# A minibinder against an ANTAR domain-containing protein

The target was an ANTAR domain-containing protein from the Telluria group, or possibly one domain of it.

Target sequence: MSKSELGLVLVKSRWRDADETAREQILLEMKQRGLSITDAIIALTMSKFYTLGEAKAYVSSSSAWHVEAENGKVLHEIAWQALEDFCATSPHMSYSVTET

Starting binder sequence: SDDSEEEIEELKKLMKHIKKEIKEYAKDASPDDVEDFAAFIDYVFGLILESAAKDEYYDSPALEGLFGSKKVKIYIDKS

This is the structural model for those sequences.
């Protein structure tokens, strides 16, 4: 069983009926079991309670994971620059962005 | 369907490029954080590639997951 699948098991059994405090405890339990922030995000996404973007936002703002989310900001910036660089050198791909 | 194959291949090239750049330029991040983010990129592109097979790739909600608050659309020029 992958770590994201373990996370999904924790979510499917408990998330729907959990209040905010209980949901935070579920996220903390994932961390205590050795899941990464990515595993937690994927677990919420696979549960279908959230889209990927919603799951990322929820986990990133949680007490259990906010430090990991902050540490990941530089990685997201590099990913953004990599997209821009790829499109600048590829004859076949471009992108557009809106801030809203 | 032929267009889908070309689009899928270009998206795979993009995924590999992003992962390479993360590993090359994230010198201040821990190796575990880099590897975890690479796994996140794998998941995102898995969703994007599945959508590309259905001609939905460039507006995939998975792109919002990777690029945060920015709404990103990717266009692949057919030639």
């Amino acid at each position: 069983m992958s770590k994201s699948e373990l996370g999904l098991v924790l979510v499917k059994s408990r998330w729907r009926d959990a209040d905010e405090t209980a949901r935070e405890q579920i996220l903390l339990e994932m961390k205590q079991r050795g899941l990464s922030i990515t595993d937690a995000i994927i677990a919420l996404t696979m549960s279908k309670f959230y889209t990927l973007g919603e799951a990322k936002a929820y986990v990133s703002s949680s007490s259990a994971w906010h430090v990991e989310a902050e540490n990941g900001k530089v990685l997201h910036e590099i990913a953004w620059q990599a997209l821009e660089d790829f499109c600048a050198t590829s004859p076949h791909m471009s992108y557009s962005v809106t801030e809203t | 369907s032929d267009d889908s194959e070309e689009e899928i291949e270009e998206l795979k090239k993009l995924m590999k490029h992003i992962k390479k750049e993360i590993k090359e330029y994230a010198k201040d991040a821990s190796p575990d954080d880099v590897e975890d983010f690479a796994a996140f990129i794998d998941y995102v592109f898995g969703l994007i590639l599945e959508s590309a097979a259905k001609d939905e790739y460039y507006d995939s909600p998975a792109l919002e997951g990777l690029f945060g608050s920015k709404k990103v659309k990717i266009y692949i020029d057919k030639s």

Every structure described here, and every gain, loss or lack of change, was computed rather than measured.

## The target surface around Trp80 and Leu83

The first variant, H17F/V72L, was a better predicted binder than the starting design and became the running best. On the binder's strand, Val72 had touched only target Trp80, whereas the longer Leu72 also reached Leu83, Tyr95 and Val97. In the binder's first helix, Phe17 gave up histidine's hydrogen bond to the backbone of target Ala82 but lay against Ala82, Asp85 and Phe86. Fuller nonpolar packing probably helped, although neither substitution was tested alone.

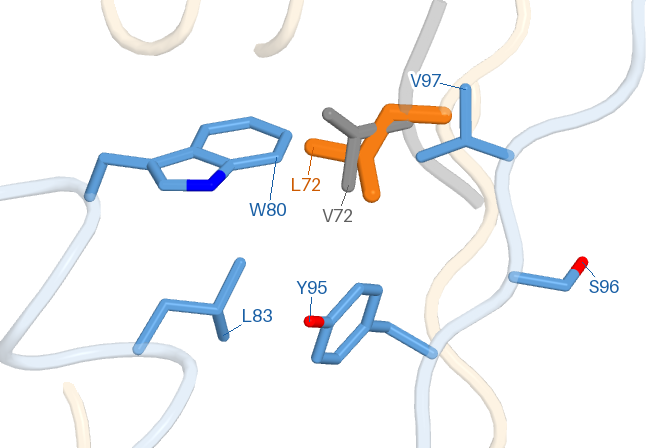
V72L, with the old side chain in gray, the new one in orange and target residues including Trp80, Leu83, Tyr95 and Val97 in blue. The close-ups each come from a single predicted structure, whose polar contacts are dashed; the text goes by what most predictions agree on, which may be fewer bonds.

With F67M/L72F, predicted affinity fell. Binder Phe72 met the same target residues as leucine had. In the binder's third helix, however, Phe67 had spanned target Ala79, Trp80 and Leu83, and Met67 kept only Trp80, suggesting that a flexible chain covered this surface less well than a ring. Binder Ile18 and Ile22 also lost packing.

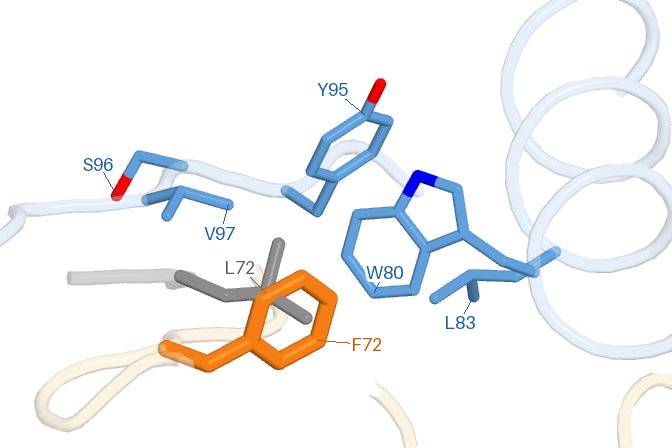
L72F beside target Trp80, Leu83, Tyr95 and Val97.

A62F/F67L was predicted to be damaging. Binder position 62, in the third helix, only grazed target Leu52 as either alanine or phenylalanine. Leu67 held target Trp80 but let go of Ala79 and Leu83, so hydrophobicity alone seemed insufficient there.

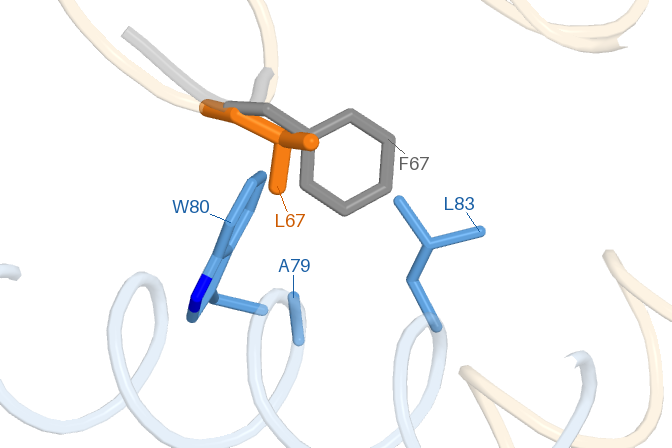
F67L beside target Ala79, Trp80 and Leu83.

## The binder's first and third helices

E10Y/L66F gave a poorer predicted binder. In the binder's first helix, Glu10 had hydrogen-bonded to target Ser90 and rested against Phe86, His92 and Met93; Tyr10 retained only His92. In the third helix, Phe66 gained contact with target Ala79 and a backbone hydrogen bond to Lys56, but binder Phe37 lost its own contact with Ala79. The new ring may have displaced existing packing.

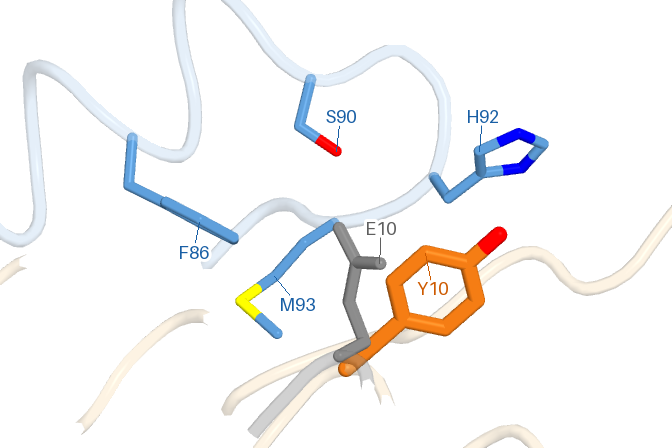
E10Y near target Phe86, Ser90, His92 and Met93.

Predicted affinity decreased with G65L/D77P. Binder Gly65 had only skimmed the target, while Leu65 touched target Gly53 and made a backbone hydrogen bond to Lys56. Just past the binder's strand, Pro77 still touched target His92 but lost the main-chain hydrogen bond that Asp77 had made with it. Proline lacks an amide hydrogen and restricts the backbone, so it may have frayed the strand pairing.

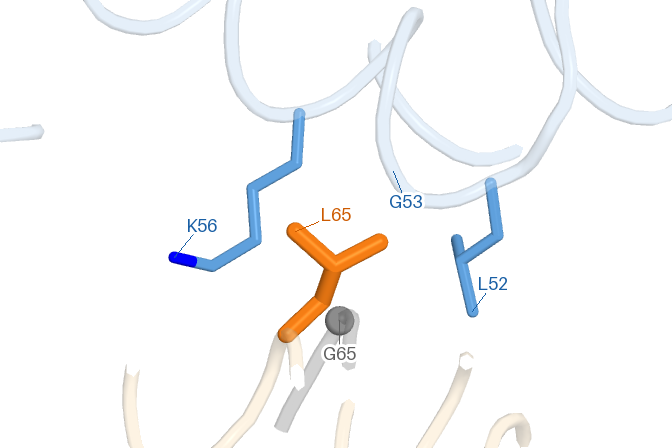
G65L next to target Leu52, Gly53 and Lys56.

L66V/F67M was predicted to be harmful. Binder Val66, like the leucine before it, made only glancing contact. Met67 again kept target Trp80 without Ala79 or Leu83, and this recurring loss pointed to the missing phenyl ring as the likelier cause.

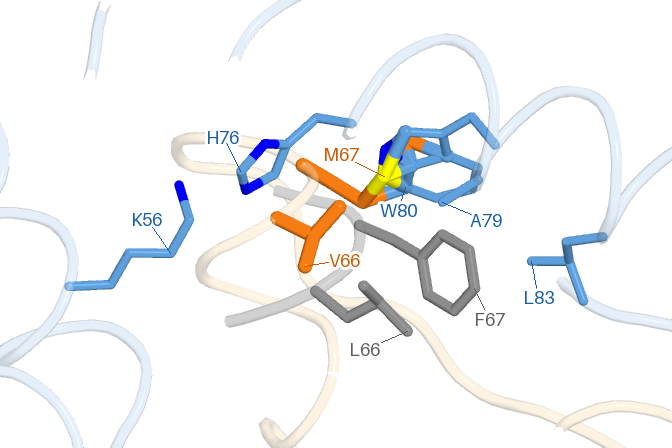
F67M and L66V with target Lys56, His76, Ala79, Trp80 and Leu83.

The Y25K/F67M variant was a poorer predicted binder than the running best. In the binder's first helix, Lys25 preserved tyrosine's contact with target Ile78. Met67 reached both Trp80 and Leu83 of the target this time but still missed Ala79, which suggested that the whole patch needed covering.

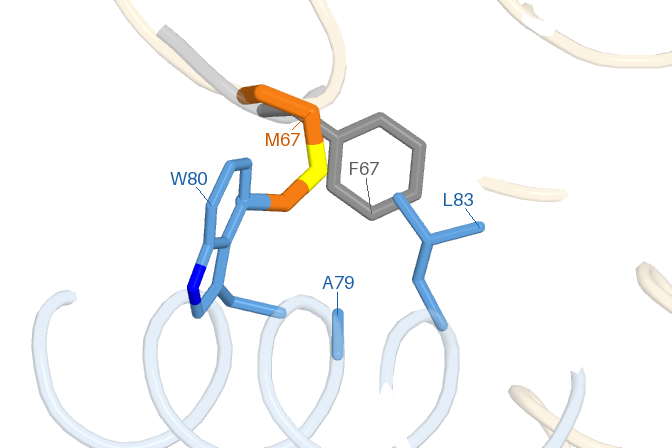
F67M facing target Ala79, Trp80 and Leu83.

## The target surfaces near Gly53 and Thr98

With E64A/K71P, predicted affinity decreased. Shortening binder Glu64, in the third helix, removed its contact with target Gly53. In the loop before the binder's strand, Lys71 had touched target Thr98 and Thr100; Pro71 lost Thr100 but formed a main-chain hydrogen bond with Thr98. Reduced packing or a stiffer loop could have outweighed that bond.

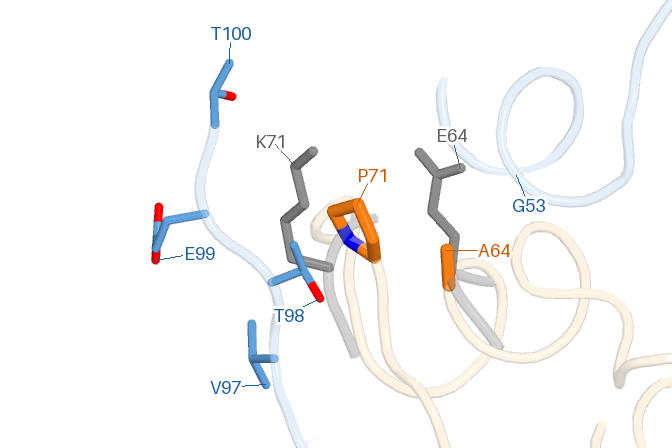
K71P and E64A with target residues including Gly53, Thr98 and Thr100.

With P61E/G65A, predicted affinity rose, and both third-helix substitutions joined the running best. Binder Pro61 had simply rested on target Thr51, whereas Glu61 lay against Thr51 and Gly53 and hydrogen-bonded to Thr51 and the Gly53 backbone. A carboxylate suits such a site at the start of a helix, where backbone amides are often unpaired. Ala65 added a methyl group against target Leu52 and may also have steadied the binder's helix. The two contributions could not be separated.

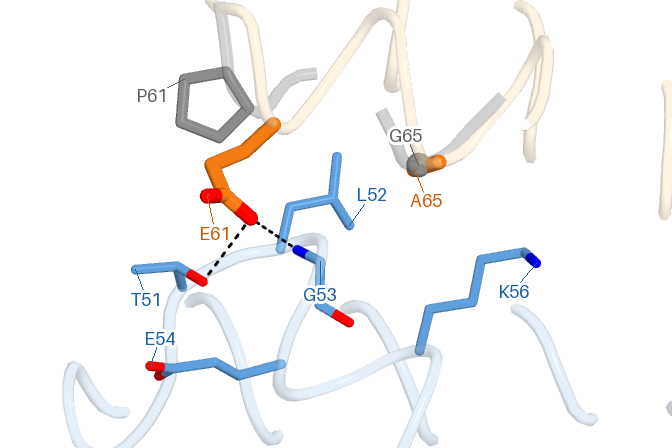
P61E and G65A beside target Thr51, Leu52, Gly53, Glu54 and Lys56.

A26G/K71N, in two binder loops, was predicted to be tolerated, but brought no clear gain and was not kept. Position 26 stayed at the fringe of target Leu75 and Ile78. Asn71 still touched target Thr98 and hydrogen-bonded to its backbone, in place of lysine's main-chain bond, apparently an even exchange.

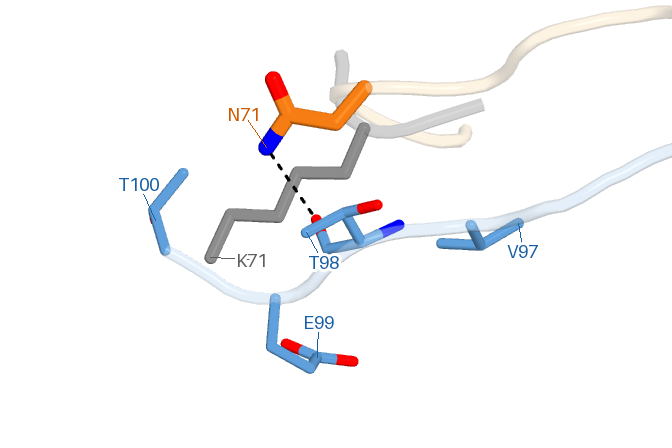
K71N alongside target Val97, Thr98, Glu99 and Thr100.

## The aromatic center and the periphery

Predicted affinity fell sharply with F40H/F67D. In the binder's second helix, Phe40 had contacted target Thr38, Ile41, Lys56 and His76; His40 kept Thr38 and hydrogen-bonded to Lys56 but lost the rest. Asp67 made no lasting contact with the target. Burying a charge against nonpolar side chains is costly, which probably explained its withdrawal, though either substitution could have contributed to the large drop.

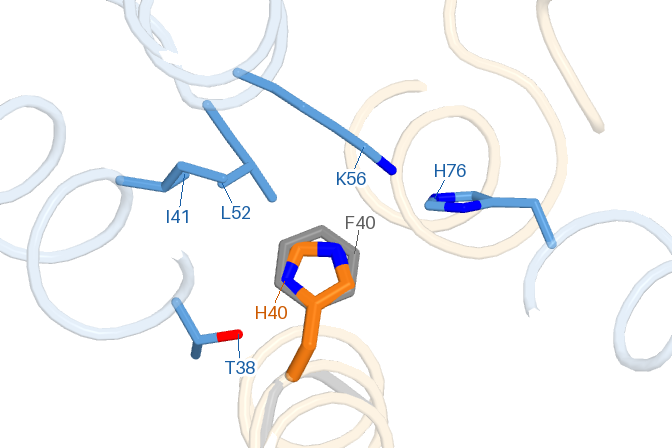
F40H among target Thr38, Ile41, Leu52, Lys56 and His76.

E6K/Y58I left predicted affinity about the same and was not carried forward. Neither binder position, 6 in the first helix or 58 in a loop, engaged the target consistently before or after. Binder Glu10 lost its contact with target Phe86 and its hydrogen bond to Ser90, so those interactions appeared dispensable.

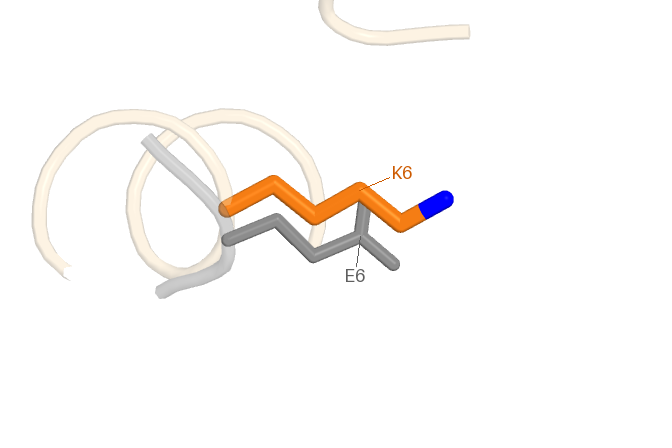
E6K on the binder, with no target residue near enough to be drawn.

## The strand pairing along target Ser94 to Ser96

L47F/Y75R was predicted to be harmless, and the running best stayed as it was. In the binder's second helix, Phe47 settled against target Leu52, which leucine had only brushed. On the strand, Arg75 lost tyrosine's packing with target Tyr95 but preserved the main-chain bond with Ser94 and a hydrogen bond to Ser96.

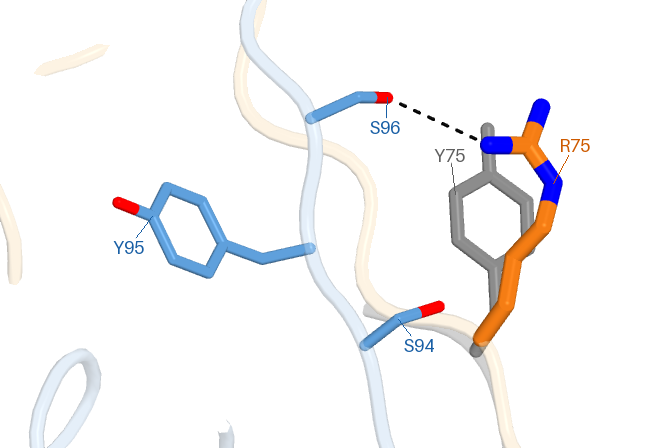
Y75R opposite target Ser94, Tyr95 and Ser96.

Predicted affinity was essentially unchanged by Y25K/Y75D, which was not retained. Binder Lys25 stayed on target Ile78 and added a salt bridge to Asp85. Asp75 lost the contacts with target Tyr95 and Ser96, keeping only the main-chain bond with Ser94. Tolerance of either charge suggested that position 75 worked mainly through its backbone, although the accompanying substitutions might have masked a cost.

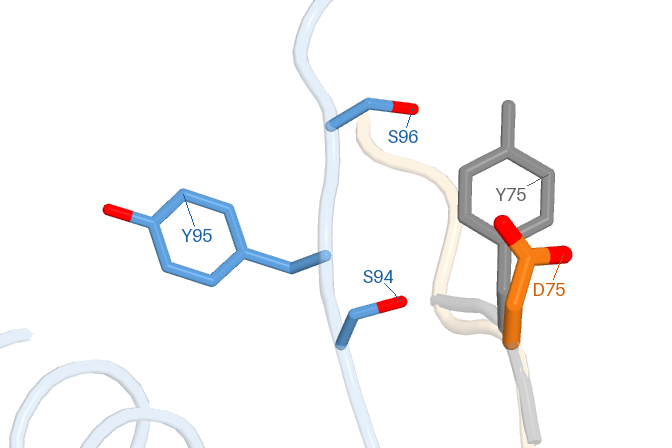
Y75D opposite target Ser94, Tyr95 and Ser96.

## The target helix from Leu75 to Phe86

F37W/S69G was predicted to be damaging. In the binder's second helix, Phe37 had covered target Leu75, His76 and Ala79. The bulkier Trp37 lay instead on Gly72, Val74 and Leu75, and binder Phe40 lost target His76, as though the indole did not fit the original site. In a binder loop, Gly69 gave up serine's faint contact with target Val97.

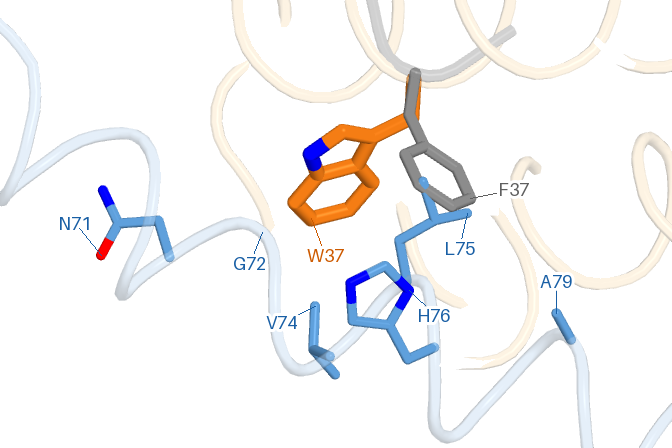
F37W near target Gly72, Val74, Leu75, His76 and Ala79.

L14Y/Y25E, both in the binder's first helix, produced a poorer predicted binder. Tyr14 kept leucine's contacts with target Leu83, Phe86 and Met93 and added a hydrogen bond to the Leu83 backbone, while Glu25 still touched target Ile78. The contacts did not explain the decline. Crowding at position 14, or repulsion between Glu25 and target Asp85, remained possible.

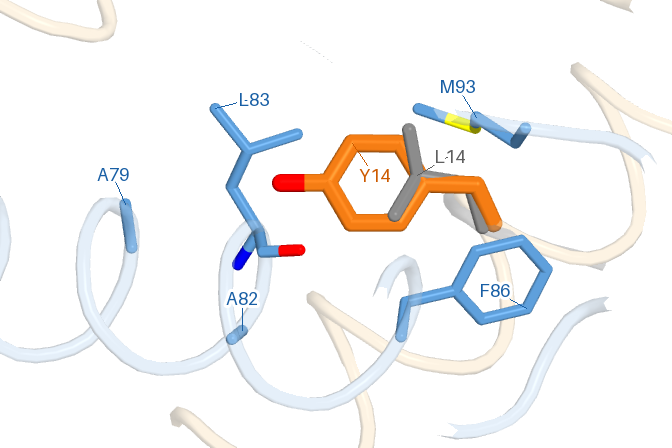
L14Y among target Ala79, Ala82, Leu83, Phe86 and Met93.

With I22T/F37Y, predicted affinity fell. Binder Tyr37 retained phenylalanine's packing and added a hydrogen bond to target His76. In the first helix, Thr22 kept target Ile78 but exchanged Leu75 for Ala79. Both substitutions brought hydroxyl groups into largely nonpolar surroundings, and the cost of stripping their water may have exceeded the value of the new bond.

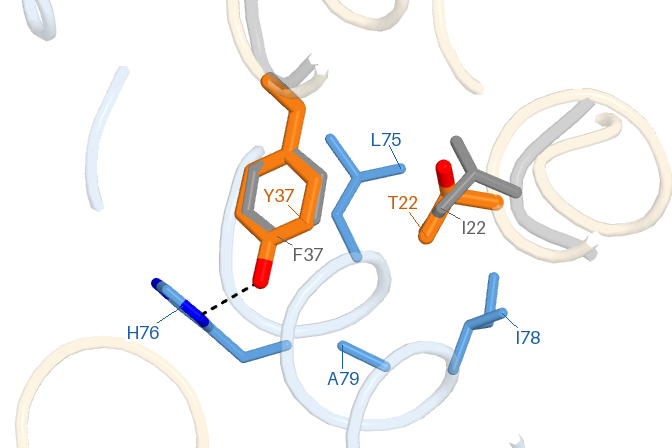
F37Y and I22T against target Leu75, His76, Ile78 and Ala79.

## The interface as a whole

The best design overall carried H17F/P61E/G65A/V72L. It was a far better predicted binder than the starting design, and its interface was modelled with confidence.

Final binder sequence: SDDSEEEIEELKKLMKFIKKEIKEYAKDASPDDVEDFAAFIDYVFGLILESAAKDEYYDSEALEALFGSKKLKIYIDKS

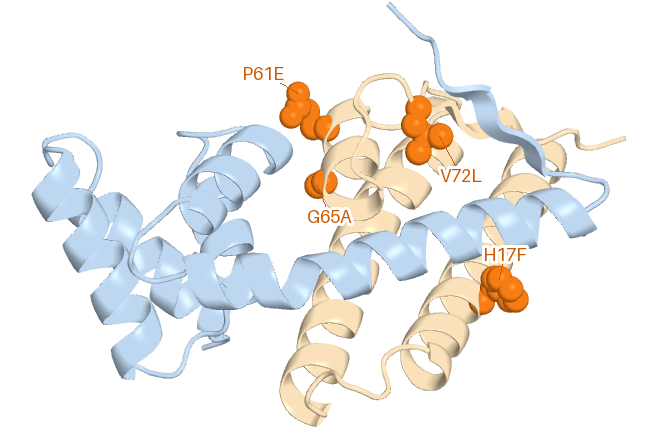
The final complex, with the target in pale blue, the binder in pale orange and the side chains that differ from the start as orange spheres.

The predictions favored broad nonpolar coverage of the target helix from Leu75 to Phe86. On the binder, this meant phenylalanine at 67 across target Ala79, Trp80 and Leu83, phenylalanines at 37 and 40 around target His76, and aliphatic side chains at 14 and 22. Phe17 and Leu72, favored as a pair, extended that coverage. At the target's Thr51 to Gly53 segment, the preferred combination was a hydrogen-bond acceptor, binder Glu61, with the small Ala65. The binder's strand and flanking residues paired with target His92 to Thr98 through the backbone, leaving latitude in the side chain at 75.

The predictions disfavored variants that replaced binder Phe67, enlarged Phe37, put more polar groups at 14, 22, 37 or 40, or placed proline at 71 or 77. Because substitutions came in pairs, these individual preferences were inferences, best supported at position 67. Added hydrogen bonds did not rescue variants that also lost nonpolar packing at the center of the interface.